# Mutating a minibinder against the MHD2 domain of unc-13 homolog D

The target was the MHD2 domain of human protein unc-13 homolog D.

Target sequence: EDAILPLMKFLEVELCYMNTNLVQENFSSLLTLLWTHTLTVLVEAAASQRSSSLASNRLKIALQNLEICFHAEGCGLPPKALHTATFQALQRDLELQAASSRELIRKY

Starting binder sequence: MSEKLTEEEKKEAKEIYEKIKKQKATPKEMIRFYRLEAKYYASLGTEPGKRLAKILKAFVDFFEEIL

This is the structural model for those sequences.
Amino acid sequence: EDAILPLMKFLEVELCYMNTNLVQENFSSLLTLLWTHTLTVLVEAAASQRSSSLASNRLKIALQNLEICFHAEGCGLPPKALHTATFQALQRDLELQAASSRELIRKY
Amino acid sequence: MSEKLTEEEKKEAKEIYEKIKKQKATPKEMIRFYRLEAKYYASLGTEPGKRLAKILKAFVDFFEEIL
């Protein structure tokens, strides 16, 4: 469940290496595909954990951190490529689920 | 291991990639695709290929953990 953090630390090192040592067109295409599939996986995870604001908050933080890692301070994907419609929808969905008032506010 | 993809594995990867381009690949197919790609890049025997294979394997592990 915390596999995301080790992946992100690994990616920070390896993405800069790949940006320097691979043909840029092939690298950008692969990174875009990986980002797309990462979002797909997170969307499915968010759907399965919709009833838990704690799990949704963990996914929200993971999405934020993954965005930073895939950007890689300019070595990776630019914000335009990262902020797809899927990303924006997922971000909104996770923010709402993580802030659920039912877990924070008693009924009156 | 630097074993090359079999012809069956190459065909499988190509078929999955066509599904990916049409946005019809299942999560299991996406994971299988990246596993095959990792094997391919490892088989090249170059340092960039070995590093890319490790990245792809890390993504496979991540996807399997989440799903």

All structures and effects on binding described here were computed by a prediction model, not measured in a laboratory.

## Step 1: L52I

L52, in the binder's third helix, had no reliable contacts because the starting design could not be placed confidently on the target. With L52I, the binder was predicted to be on par with its parent. The placement remained uncertain, and the mutation was dropped.

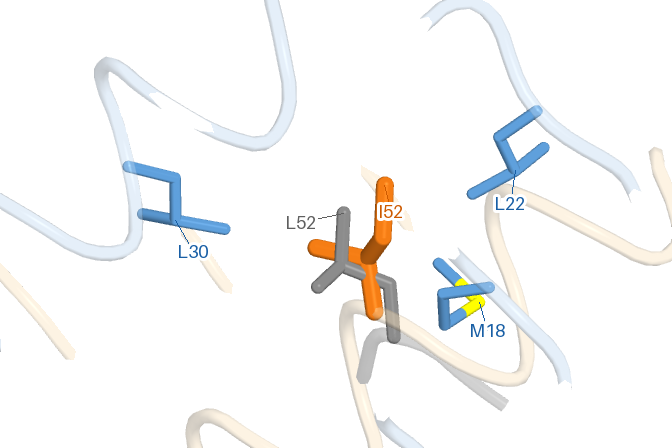
L52I beside target M18, L22 and L30, with the old side chain in gray, the new one in orange and target residues in blue. In every panel, a dashed line is a polar contact in that particular model; the discussion ignores those that don't recur across predictions.

## Step 2: M30W

M30, in the binder's second helix, likewise had no assignable partners. All told, the M30W variant was predicted to bind more strongly, and it became the parent. The binder now took a defined position, with W30 against target H37 and V41. The broad indole ring probably gave it an anchor on that target helix.

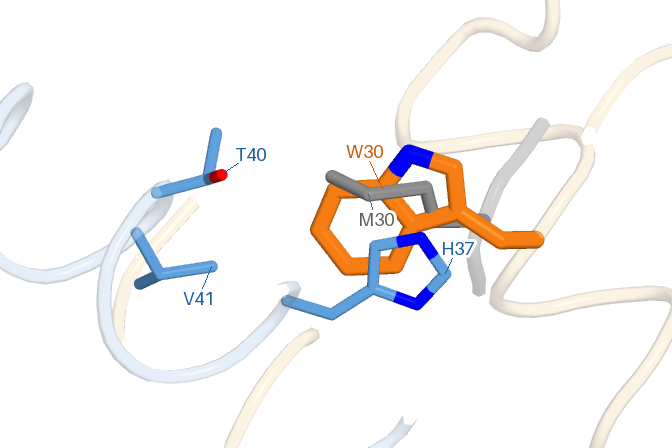
M30W with target H37, T40 and V41.

## Step 3: R51F

Binder R51, in helix 3, lay against target E14, Y17 and M18 and formed a salt bridge with E14. The sequence containing R51F was predicted to bind more loosely and was discarded. It no longer settled reliably on the target. Phenylalanine cannot pair with glutamate, so losing the salt bridge was a plausible cause.

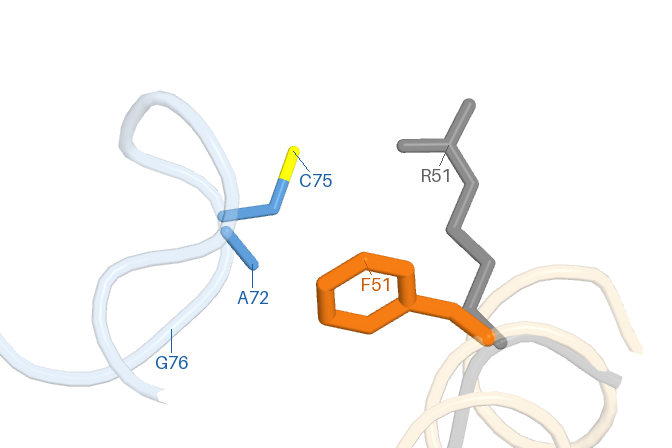
R51F with target A72, C75 and G76, the old binder superimposed on the new pose.

## Step 4: I55L and F63A

In binder helix 3, I55 touched target E14, while F63 covered target H37, T38 and V41. The I55L/F63A variant performed better than the parent in the predictions, and both mutations were kept.

L55 reached target F10, L11 and M18, more natural company for a hydrophobic side chain, while A63 only grazed V41. Binder F59 shifted from target L11 and F70 to H37 and T38. Removing one ring may have made room for another, though neither mutation was tested alone.

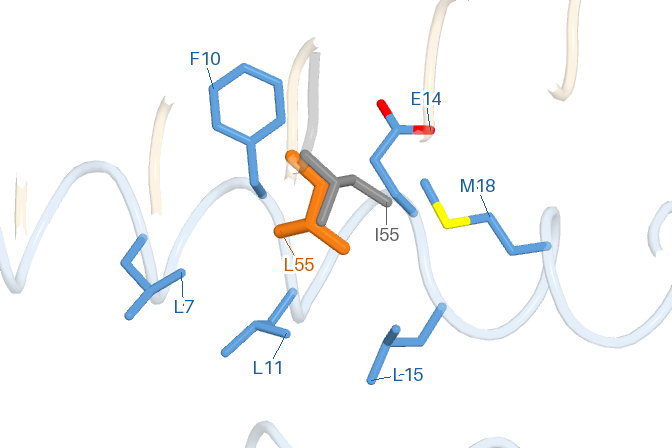
I55L with target L7, F10, L11, E14, L15 and M18.

## Step 5: P48D

Binder P48, early in helix 3, rested on target Y17, N21 and L22. Upon P48D, the complex was predicted to form as readily, so proline stayed. Aspartate still touched target L22 and hydrogen-bonded to Y17, perhaps trading some packing for a polar contact of similar worth.

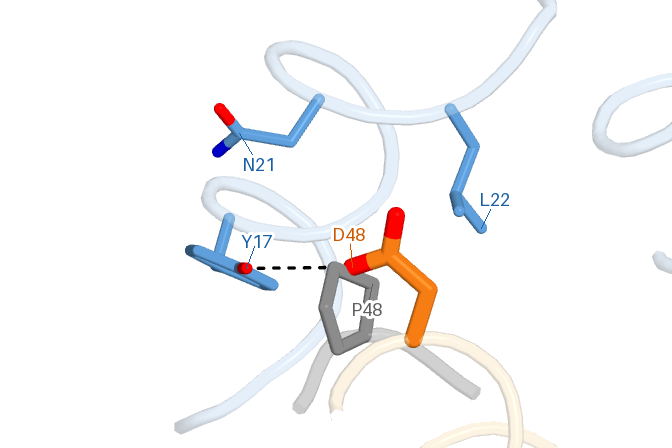
P48D with target Y17, N21 and L22.

## Step 6: I20S

I20, in binder helix 1, contacted target H37. I20S gave a binder expected to match the parent and was not retained. Serine touched target L33 instead, and binder F33 picked up target L30 and L33. The larger side chain at position 20 thus seemed dispensable.

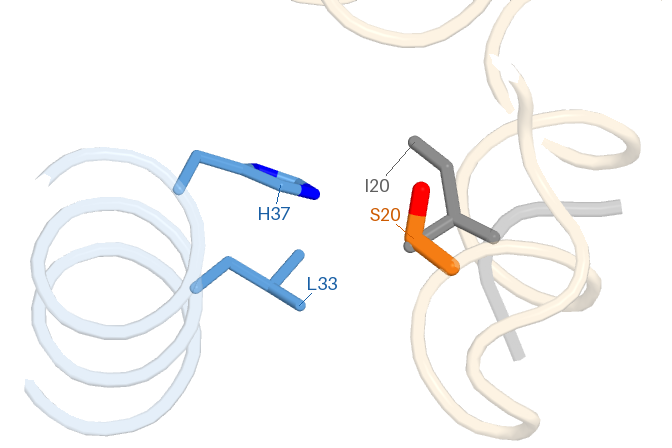
I20S with target L33 and H37.

## Step 7: P27Q, Y34F and F59H

In binder helix 2, P27 had no consistent partner, while Y34 leaned on target L34 and H37, hydrogen-bonding to H37 and the backbone of L33 and L34. Binder F59, in helix 3, touched target L7, L34, H37 and T38. Overall, the P27Q/Y34F/F59H variant was predicted to bind more strongly and became the parent.

Q27 hydrogen-bonded to target H37, T40 and E44. F34 gave up the tyrosine's hydrogen bonds but covered target L33, L34 and H37. H59 stayed against target L34, H37 and T38 and added a hydrogen bond to H37. Together they probably suited this helix's mix of polar and greasy side chains, although this step could not separate their contributions.

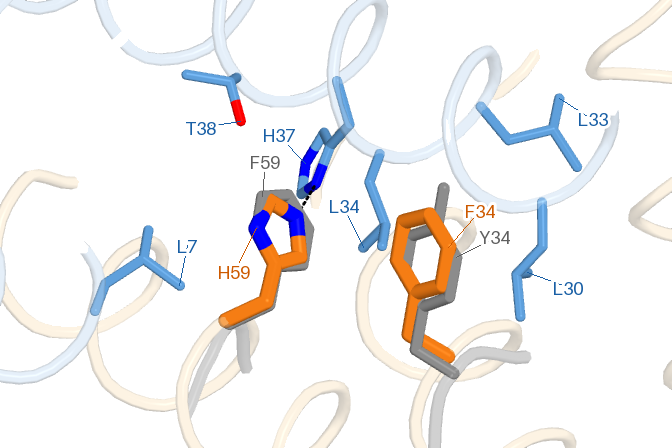
Y34F and F59H with target L7, L30, L33, L34, H37 and T38.

## Step 8: Q27H, L52I and I66M

Binder Q27 bonded to target H37, T40 and E44. In binder helix 3, L52 touched target M18 and L30, and I66 touched target I4 and V41. The sequence containing Q27H, L52I and I66M bound with about the same predicted tightness, and the parent stood.

H27 kept only the hydrogen bond to target H37 but nestled against T40 and V41. I52 added target L22, and M66 kept the same partners. Extra packing may have offset the lost bonds.

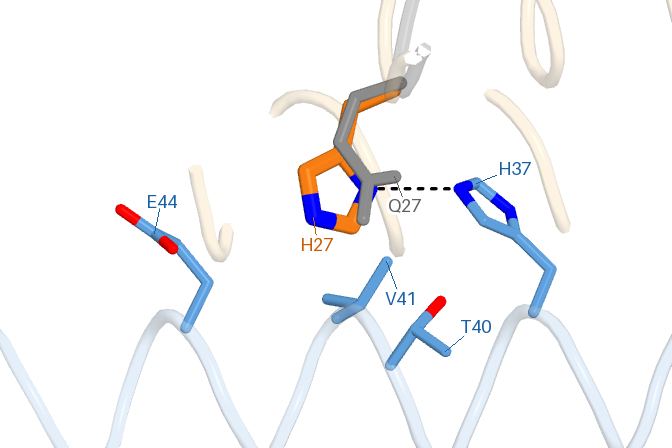
Q27H with target H37, T40, V41 and E44.

## Step 9: F62W

Binder F62, in helix 3, sat among target A3, I4, L7, T38, V41 and L66. The F62W variant was predicted to perform slightly better than the parent and replaced it. Tryptophan also reached target L42, while binder I66 lost target I4. The larger ring probably filled this mostly hydrophobic patch a little more fully.

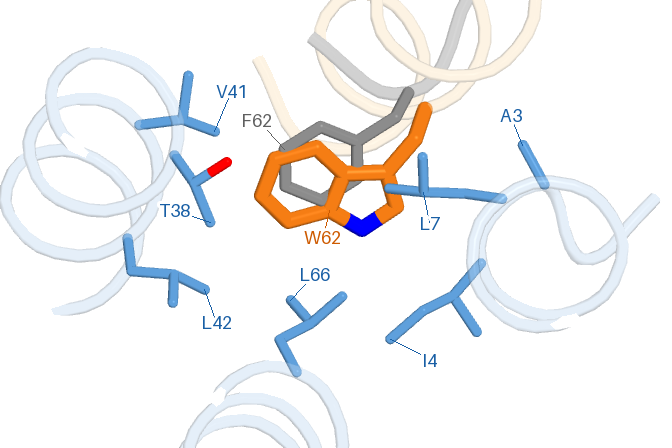
F62W with target A3, I4, L7, T38, V41, L42 and L66.

## Step 10: Q27T and F34L

Binder Q27 still bonded to target H37, T40 and E44, and binder F34 covered target L33, L34 and H37. With Q27T and F34L, the complex was predicted to form far less readily, and both were rejected.

T27 bonded only to target E44, and the new leucine lost target L33. Both side chains may have lacked reach, but this pair alone could not show which mattered more.

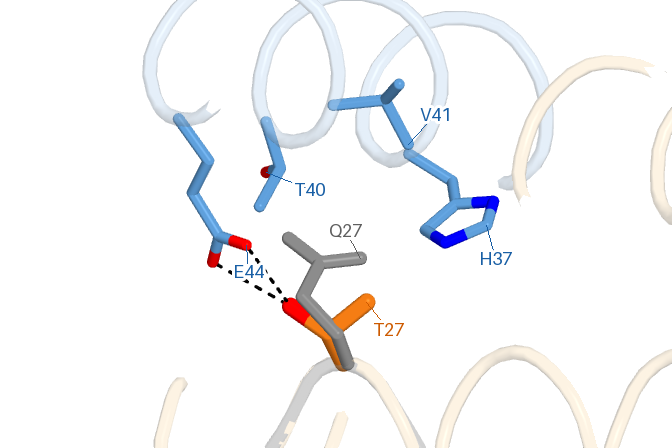
Q27T with target H37, T40, V41 and E44.

## Step 11: A58L and W62F

In binder helix 3, A58 touched target L7 and F10, and W62 occupied the patch from step 9. A58L with W62F made a better predicted binder, which became the parent.

L58 added target P6, while F62 held target A3, I4, L7 and L66 but lost T38, V41 and L42. Because W62F undid step 9, this design differed from the step 7 variant only by A58L, isolating leucine's benefit over that design. It likely covered nonpolar surface that alanine had left open.

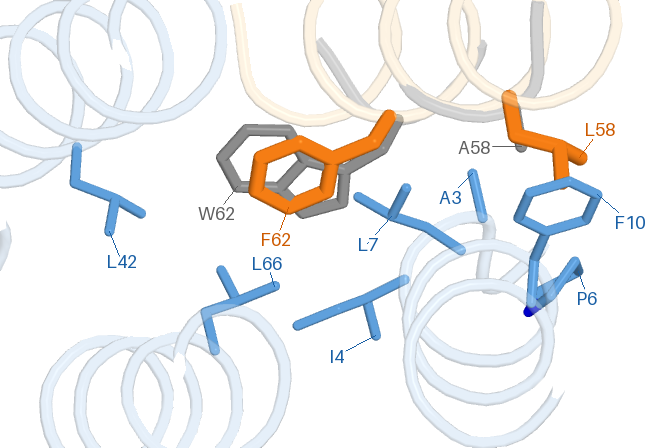
W62F and A58L with target A3, I4, P6, L7, F10, L42 and L66.

## Step 12: F34K

Binder F34 lay across target L33, L34 and H37. The F34K sequence was predicted to bind far more loosely and was set aside. Lysine retained only target L34, and neighboring binder F33 lost target L33. A flexible, charged side chain was presumably a poor replacement for a ring against these leucines.

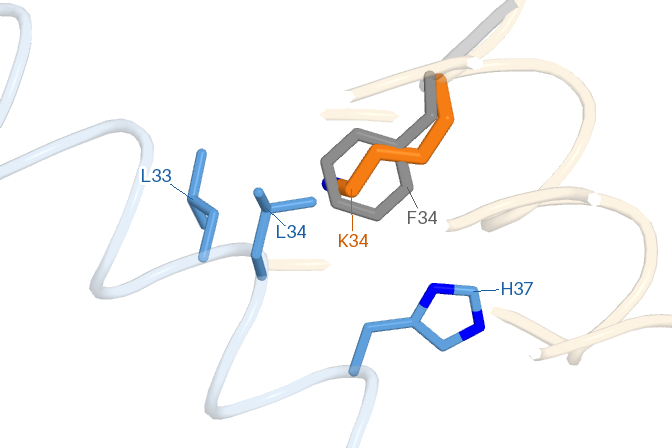
F34K with target L33, L34 and H37.

## Step 13: H59N

Binder H59 contacted target L34, H37 and T38, with a hydrogen bond to H37. The H59N variant performed worse than the parent in the predictions, so histidine stayed. Asparagine hydrogen-bonded to both target H37 and T38 but packed against L34 alone. The extra bond apparently did not make up for the missing ring.

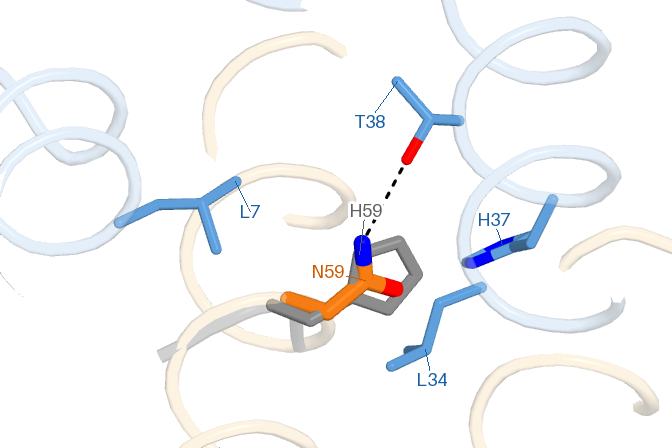
H59N with target L7, L34, H37 and T38.

## Step 14: Q27T

Binder Q27, bonded to target H37, T40 and E44, was now mutated alone. The Q27T variant was predicted to perform far worse than the parent and was dropped. Threonine again bonded only to target E44, probably being too short to span all three partners. Q27T could therefore have accounted for step 10, leaving the effect of F34L unresolved.

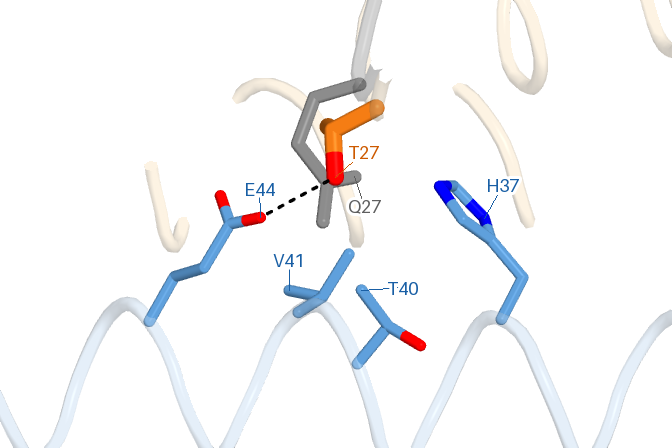
Q27T alongside target H37, T40, V41 and E44.

## What this target wants from a binder

The best design came from step 11 and was predicted to bind far better than the start. It carried P27Q, M30W, Y34F, I55L, A58L, F59H and F63A.

Final sequence: MSEKLTEEEKKEAKEIYEKIKKQKATQKEWIRFFRLEAKYYASLGTEPGKRLAKLLKLHVDFAEEIL

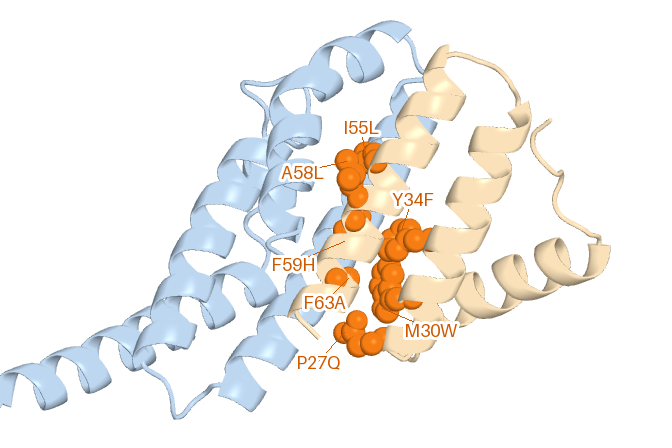
The final complex, with the target in pale blue, the binder in pale orange and side chains that differ from the start as orange spheres.

In binder helix 2, the predictions favored aromatic rings at 30 and 34 against target L33 and H37. They also favored a long polar side chain at 27, with glutamine reaching target H37, T40 and E44.

In binder helix 3, they favored arginine at 51 opposite target E14, leucine at 58 over target P6, L7 and F10, and histidine at 59 to combine packing with a hydrogen bond. Leucine at 55 and alanine at 63 helped as a pair. Either phenylalanine or tryptophan served at 62, near target I4 and L7.

Binder positions 20 and 48 tolerated the polar replacements tried. The changes to avoid, according to the predictions, were phenylalanine in place of the charge at 51, lysine at 34, and shorter polar side chains such as threonine at 27 or asparagine at 59.